Scientist: The target is a PrcB C-terminal domain-containing protein from Tenacibaculum.

Target sequence: MSQSSQINFIDLYQGSLHGAGEEGLAEGTLVIKSATDWESFLNKINSVNNISGQFNSIIDFSKNYVIVAVDSVRSTSGFSIKLTKAQDEKDKLIINVTNKGPKPTDMVAMALMQPIDIIVINKTNKKIIFVTK

Starting minibinder: MILAIDISGTSLEAIERFARALSGKVEIVFFRRNPSEEQPELIRSLRRRGLLRPFSEEEIAKAAQKVRVFSDEELEEIIREVEEAEQ

A model of the two together, with the target as the first chain:
């Protein structure tokens, strides 16, 4: 059980986009494996607001991948999306994608927000499997 | 200057009217108890018409600390005061 069996998650950014979908990101998950794809992604999330200024966006893709989860555009505050490690097996990495919304009694802002979670993982040959919870 | 208003007891028609009356004069973040039905098209319409700007998460969180409850009568008085000051 050496390097390939142990995948560490580093939280990079969790928050929301405020462009009402104008950033052009569909809901779903992304595995970003190159600096070129990462730069394209950063250009999208920064197209309306400066998002990457809130985190260290310099990533060494010779050693790392970036994993992203994007929610749908929500009409209130209080929603979030989060990536967590479910199982780290020999040949596969199972990642939970958890959506949360406000409780009925919560006070929420009337705003168009698109939740997003960005993590960094070690580069791996494991099959990456997302499970929505 | 961002005014944070709790509109939980206010009709959807009144929300649009208030946003229109104060557009360009006072910036407003509307708050309410989590609705059972989301209203994305109302918010998109207000943004498209320039009646509601995209606030950052930080601005919304800060505004949430100062949310004030207004009755329909209080909202009407605010509109009247803003309109009079415009003269």
């Amino acid at each position: 059980m050496s390097q390939s069996s142990q995948i560490n998650f580093i939280d990079l950014y969790q928050g929301s986009l405020h462009g009402a979908g104008e950033e052009g990101l569909a809901e779903g998950t992304l595995v970003i494996k190159s600096a070129t794809d990462w730069e394209s992604f950063l250009n999208k999330i920064n197209s309306v607001n400066n998002i990457s200024g809130q985190f260290n966006s310099i990533i060494d893709f010779s050693k790392n991948y970036v994993i992203v989860a994007v929610d749908s555009v929500r009409s209130t505050s209080g929603f979030s999306i989060k990536l967590t490690k479910a199982q780290d097996e020999k040949d596969k990495l199972i990642i939970n994608v958890t959506n949360k919304g406000p409780k009925p009694t919560d006070m929420v802002a009337m705003a168009l927000m698109q939740p997003i979670d960005i993590i960094v993982i070690n580069k791996t040959n494991k099959k990456i499997i997302f499970v929505t919870k | 200057m961002i005014l944070a208003i709790d509109i939980s007891g206010t009709s959807l028609e009144a929300i649009e009217r208030f946003a229109r009356a104060l557009s360009g004069k006072v910036e407003i973040v509307f708050f309410r108890r989590n609705p059972s039905e989301e209203q994305p098209e109302l918010i998109r319409s207000l943004r498209r018409r320039g009646l509601l700007r995209p606030f950052s998460e930080e601005e919304i969180a800060k505004a949430a600390q100062k949310v004030r409850v207004f009755s329909d009568e209080e909202l009407e008085e605010i509109i009247r005061e803003v309109e009079e000051a415009e003269q």

Colleague: All structures and outcomes here are computed by modelling, not measured.

Scientist: Is there any binding benefit from Phe31Arg with Glu57Asp in the binder?

Colleague: None; the pair is predicted to be a large liability. Phe31, on the binder's second strand, packs against target Val108 and Ala109, whereas arginine makes only a backbone hydrogen bond to Val108. In the third helix, the shorter aspartate still bonds to target Ser16 and His18 but loses Met113. Either loss of packing could be responsible.

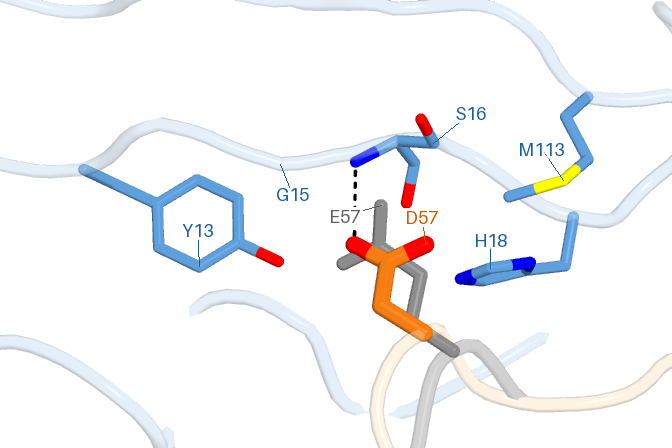
Glu57Asp near target Ser16, His18 and Met113, with the old side chain gray, the new one orange and the target's residues blue. Only one of the repeated predictions is pictured each time, with dashes for its possible hydrogen bonds; the text follows the consensus of the predictions, so the two can differ.

Scientist: I'd welcome your opinion on whether Arg33Tyr with Arg47Ile pushes affinity up or down.

Colleague: Neither direction, the prediction suggests. Tyrosine settles against target Thr105, Asp106 and Met107, which the loop arginine only grazes. In the second helix, Ile47 trades a hydrogen bond to the backbone of target His18 for packing on Leu112. Gains and losses may cancel, and the starting sequence remains the working design.

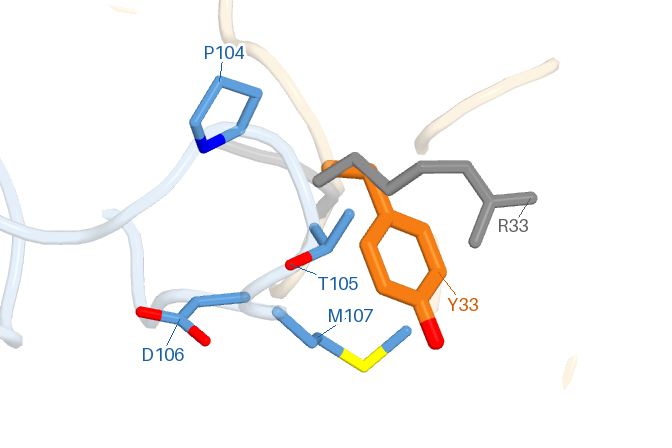
Arg33Tyr beside target Thr105, Asp106 and Met107.

Scientist: Tell me if Met1Gly with Arg32Ala compromises binding.

Colleague: No, predicted binding is intact, though no better, so neither is kept. Binder position 1 has no lasting contact either way. Loop residue 32 bonds to target Val108 through its backbone, which alanine does equally well while still touching Met110.

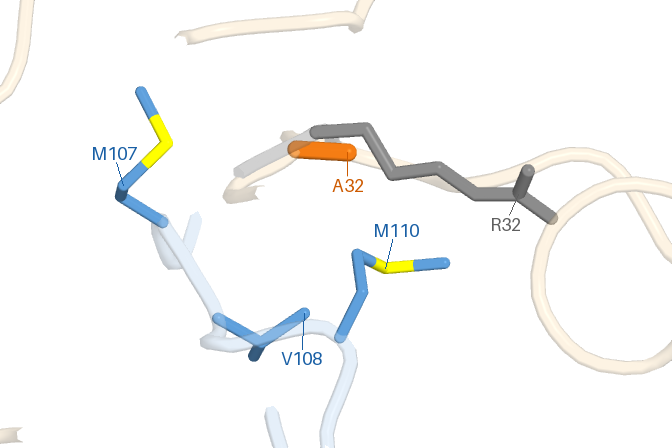
Arg32Ala beside target Val108 and Met110.

Scientist: What is the expected affinity change for the Ile43Thr and Pro54Asn variant?

Colleague: A predicted increase, and this becomes the working design. In the second helix, the smaller threonine lets go of target Ser75 but retains Met110, Ala111 and Leu112. Loop residue 54 still rests on target His18, and asparagine adds a hydrogen bond to its backbone, which proline cannot donate. That may help, but the two replacements share the credit.

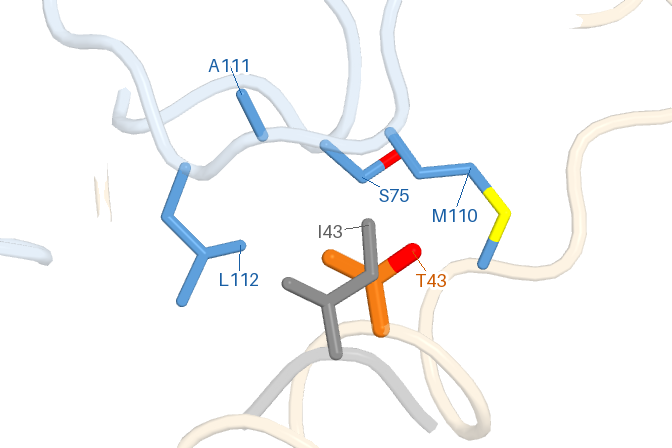
Ile43Thr among target Ser75, Met110, Ala111 and Leu112.

Scientist: Does Leu46His with Glu57Pro bring any benefit?

Colleague: No, the model makes it a severe liability. Binder Leu46 only brushes target Met110, and histidine finds no stable partner. Proline at 57 touches target His18 and Met113 but gives up the glutamate's packing on Gly15 and Ser16 and its hydrogen bond to Ser16. That looks the likelier cause.

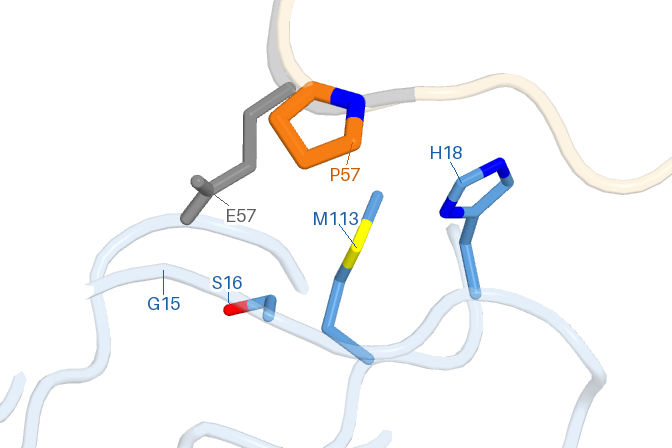
Glu57Pro near target Gly15, Ser16, His18 and Met113.

Scientist: Would Phe31Pro with Arg44Ile move affinity up or down?

Colleague: Sharply down, as predicted. In the working design, Phe31 covers target Met107, Val108 and Ala109, and Arg44 in the second helix leans on Leu112. The variant cannot be placed reliably, so its contacts are unknown. Proline lacks a backbone NH and suits strands poorly, so it may disrupt the pairing with the target.

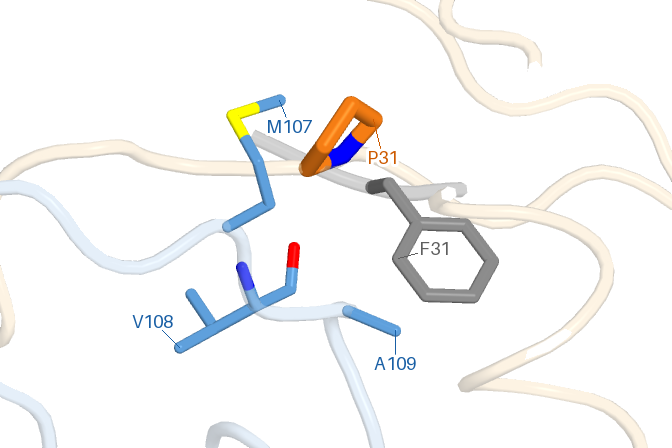
Phe31Pro with target Met107, Val108 and Ala109.

Scientist: Do Arg32Ala and Asn54Met together compromise binding?

Colleague: No, modelled binding holds level, and the working design stays. Alanine again preserves the backbone bond to target Val108. Methionine loses the hydrogen bond to target His18 but spreads over His18, Gly19 and Val48, perhaps making up for it with packing.

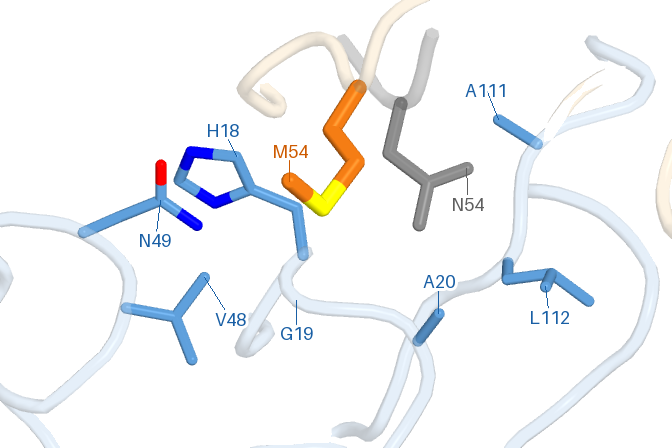
Asn54Met near target His18, Gly19 and Val48.

Scientist: What change should we expect from Phe31Glu with Asn54Leu?

Colleague: A decrease in predicted affinity. Glutamate retains only target Ala109 of the ring's three partners, and its charge is a poor match for that nonpolar stretch. Leucine leaves target His18 for Ala20 and Leu112. Since another nonpolar residue is tolerated at 54, I suspect the missing ring more.

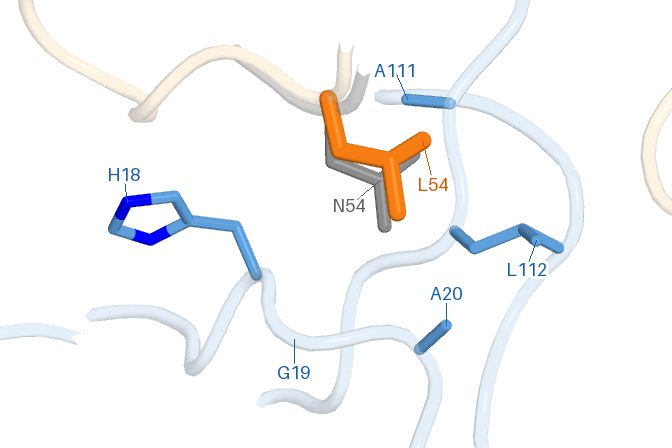
Asn54Leu near target His18, Ala20 and Leu112.

Scientist: Is anything gained from Thr43Ala with Asn54Pro?

Colleague: No, they are a predicted liability. Alanine reaches only target Leu112, losing Met110 and Ala111, while the restored proline touches His18 without the hydrogen bond. Both thin the interface, and their effects can't be separated.

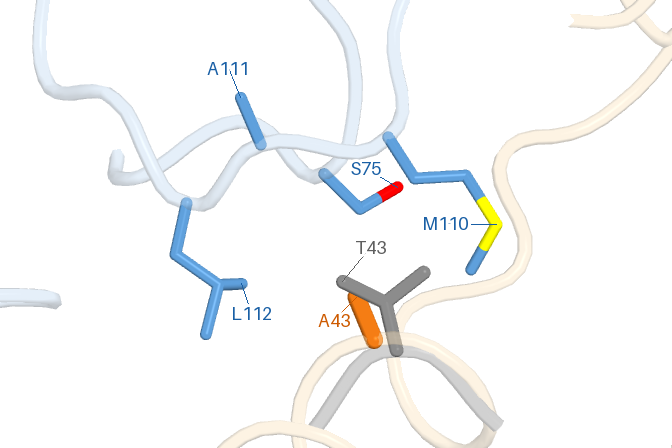
Thr43Ala among target Met110, Ala111 and Leu112.

Scientist: Which way do Phe30Leu and Phe31Trp push affinity?

Colleague: Neither way in the model, so they aren't adopted. On the second strand, Leu30 keeps both the backbone bond and the packing with target Met110. Trp31 covers target Met107, Val108 and Ala109 just as phenylalanine does. Both positions seem to accept another bulky hydrophobic side chain.

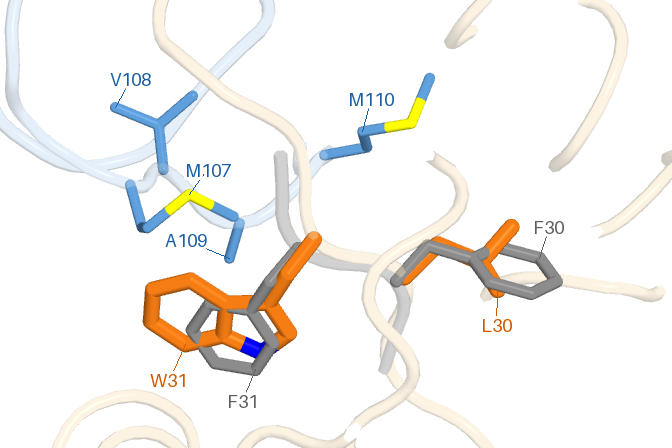
Phe30Leu and Phe31Trp along target Met107, Val108, Ala109 and Met110.

Scientist: Tell me whether Phe30Tyr with Ile60Phe weakens binding.

Colleague: Yes, predicted binding is compromised. Tyr30 preserves the contacts with target Met110. In the third helix, Phe60 keeps target Ala109 and Met113 and exchanges Ser77 for Ala111. Nearby, binder Glu57 loses its hydrogen bond to target Ser16 and binder Ser56 leaves target His18, so the larger ring may be nudging this helix aside.

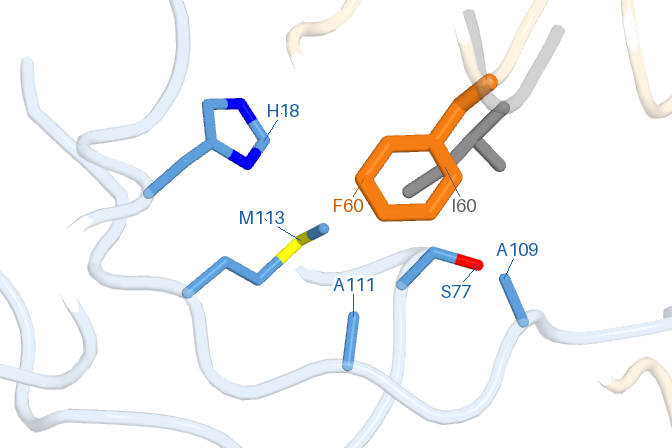
Ile60Phe among target Ser77, Ala109, Ala111 and Met113.

Scientist: What is the expected affinity change for Asn34Arg alone?

Colleague: None to speak of in the prediction, and it isn't carried forward. This loop asparagine only skims target Pro104 and Asp106. The arginine bonds to Pro104 backbone to backbone, so its long charged side chain apparently adds little.

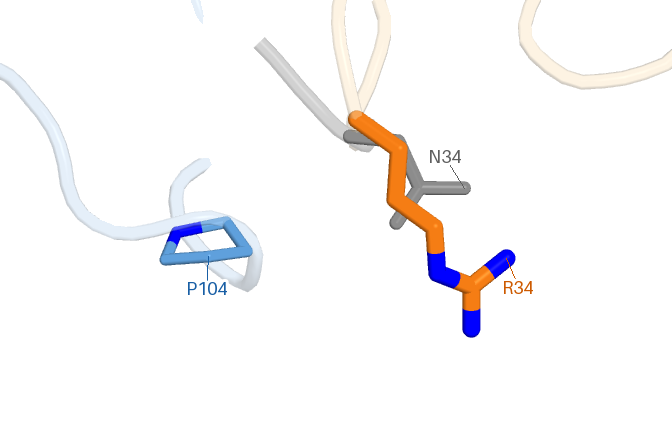
Asn34Arg beside target Pro104.

Scientist: Any binding benefit from Asn54Lys with Ile60Val?

Colleague: None; the computed penalty is large. Lysine forms a salt bridge with target Glu22 and packs along His18, Gly19 and Ala20, but loses the hydrogen bond to His18. The shorter Val60 holds only target Ala109, dropping Ser77 and Met113. Either replacement could be at fault, and a new salt bridge doesn't rescue the pair.

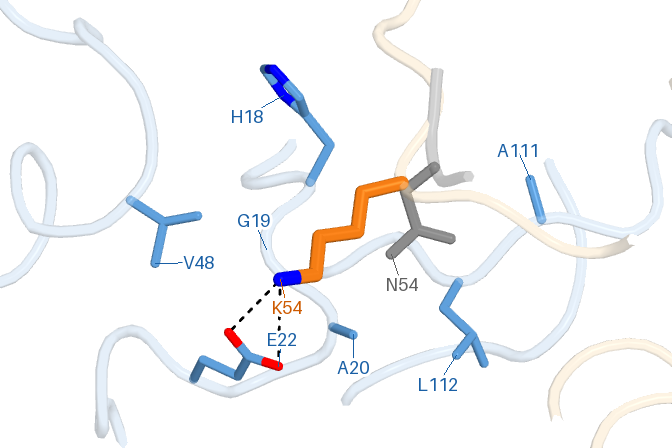
Asn54Lys near target His18, Gly19, Ala20 and Glu22.

Scientist: I'd like your view on whether Glu57Gly raises or lowers affinity.

Colleague: It lowers predicted affinity. Glycine makes a backbone hydrogen bond to target His18, but the contacts with Gly15 and Ser16 vanish, and binder Asn54, Ser56 and Ile60 each lose a contact too. This lone replacement shows that the glutamate matters, probably by anchoring that end of the interface, though glycine may also loosen the helix.

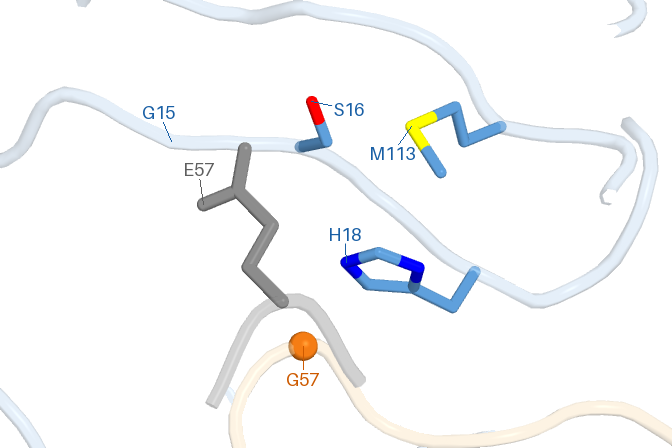
Glu57Gly near target Gly15, Ser16 and His18.

Scientist: Does Leu42Ile compromise binding?

Colleague: No, it is predicted to stay about the same, and leucine remains. Leu42, in the second helix, packs on target Met110, which isoleucine hardly reaches. That contact seems dispensable, or small gains elsewhere offset it.

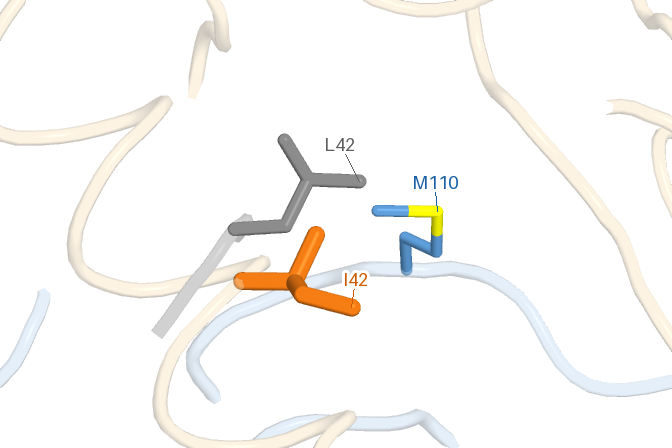
Leu42Ile beside target Met110.

Scientist: How is affinity expected to change with Arg44Leu?

Colleague: Hardly at all in the model, so the working design stands. Arginine lies against target Leu112, while leucine makes only glancing contact. The charge appears unnecessary here, which also points toward Phe31Pro as the trouble in the round that paired it with Arg44Ile.

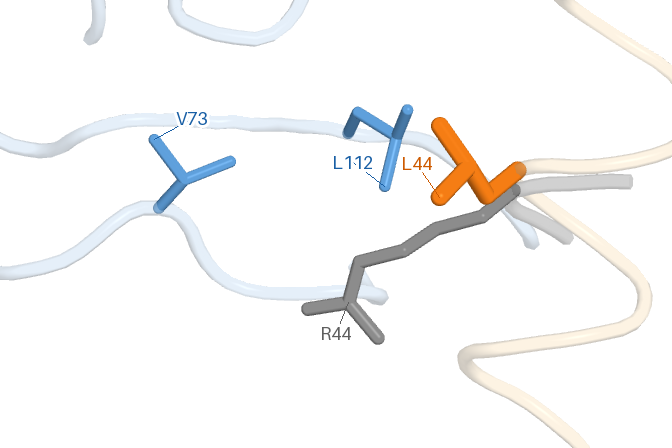
Arg44Leu near target Val73 and Leu112.

Scientist: Is there a benefit from Arg32Ala with Pro40Leu?

Colleague: Yes, a predicted benefit, and both enter the working design. Ala32 keeps the backbone bond to target Val108. In the second helix, Pro40 scarcely meets target Ser75, whereas leucine packs on Met110. Binder Pro35 also gains target Met110, and binder Arg44 bonds to target Ser75, although binder Leu42 and Thr43 shed some packing. Arg32Ala appears in two neutral pairs already, so leucine is the likelier contributor, though it isn't tested alone.

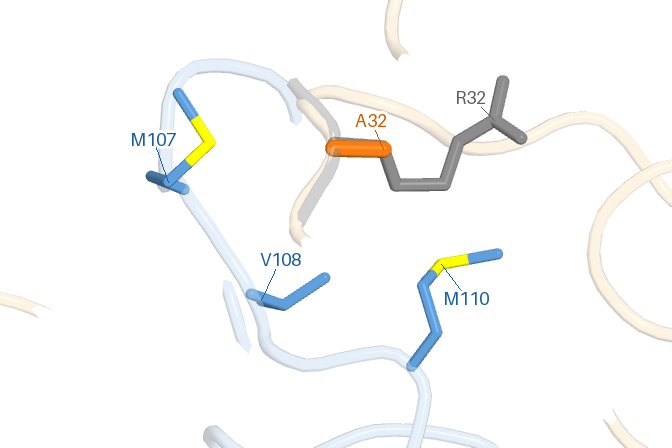
Arg32Ala next to target Met107, Val108 and Met110.

Scientist: Do Gln39Arg and Asn54Asp send affinity up or down?

Colleague: Neither, it seems from the prediction, and they are left out. Position 39, in the second helix, stays at the fringe of target Met110. Asn54 now bonds to the backbone of target Leu112; aspartate drops that bond and rests on His18. Binder Arg47 leaves target Leu112 for Ala20 and a salt bridge with Glu22, which may compensate.

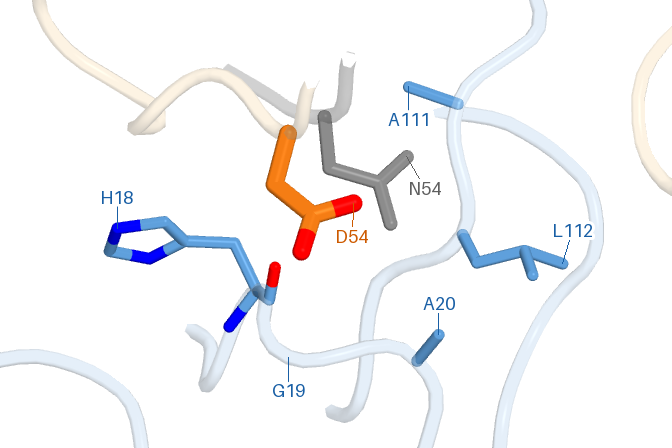
Asn54Asp near target His18 and Leu112.

Scientist: Tell me if Arg47Ile by itself compromises binding.

Colleague: It doesn't; it strengthens predicted binding and is kept. Arginine packs only on target Leu112, while isoleucine covers Ala111 as well, a sensible match for two nonpolar residues. Binder Arg48 gains a hydrogen bond to the backbone of target Ala20, and binder Asn54 packs on target Leu112. The same replacement gives no gain alongside Arg33Tyr in the starting design, so its value probably depends on the rest of the binder.

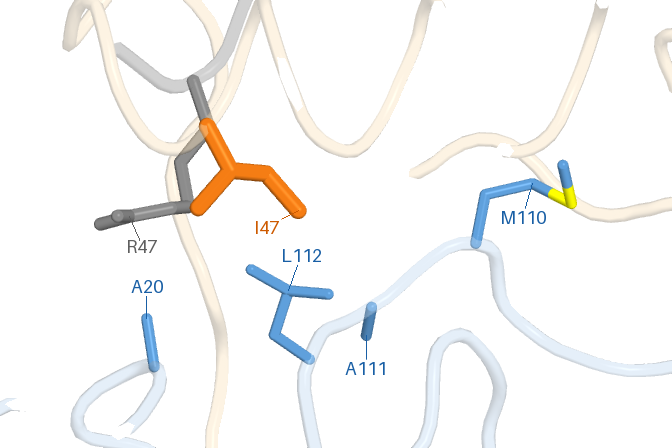
Arg47Ile near target Ala20, Ala111 and Leu112.

Scientist: Which design comes out best overall?

Colleague: The one carrying Arg32Ala, Pro40Leu, Ile43Thr, Arg47Ile and Pro54Asn. It is predicted to bind far better than the start, with a confidently modelled interface.

Final sequence: MILAIDISGTSLEAIERFARALSGKVEIVFFARNPSEEQLELTRSLIRRGLLRNFSEEEIAKAAQKVRVFSDEELEEIIREVEEAEQ

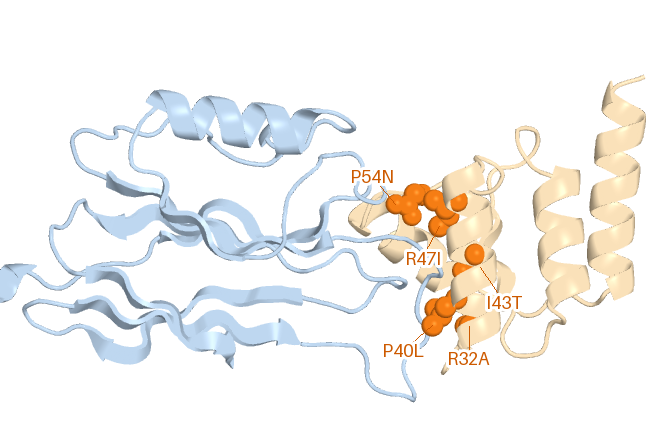
The whole final complex, with the target pale blue, the binder pale orange and the side chains that differ from the start as orange spheres.

Scientist: So what does this target want from a binder?

Colleague: The predictions favor a binder that grips the largely nonpolar target loop from Met107 to Met113. Binder positions 30 and 32 supply backbone hydrogen bonds to target Met110 and Val108. Phenylalanine or leucine serves at 30, alanine suffices at 32, and an aromatic ring is preferred at 31. From the binder's second helix, Leu40 and Thr43 meet target Met110, and Ile47 covers target Ala111 and Leu112.

At the other end, the predictions favor binder Glu57 against target Gly15 and Ser16, and binder Ile60 against target Ala109 and Met113. Asparagine at 54 bonds to the target's backbone, although methionine and aspartate are tolerated in the pairs tried. The replacements at binder positions 34, 42 and 44 change little.

They argue against shortening or removing the side chain at 57. On evidence from paired replacements only, they also disfavor proline at 31 or 57, charge at 31, alanine at 43, and valine or phenylalanine at 60. No variant that adds a salt bridge comes out ahead, so well-fitted nonpolar packing and preserved hydrogen bonds look the better investment.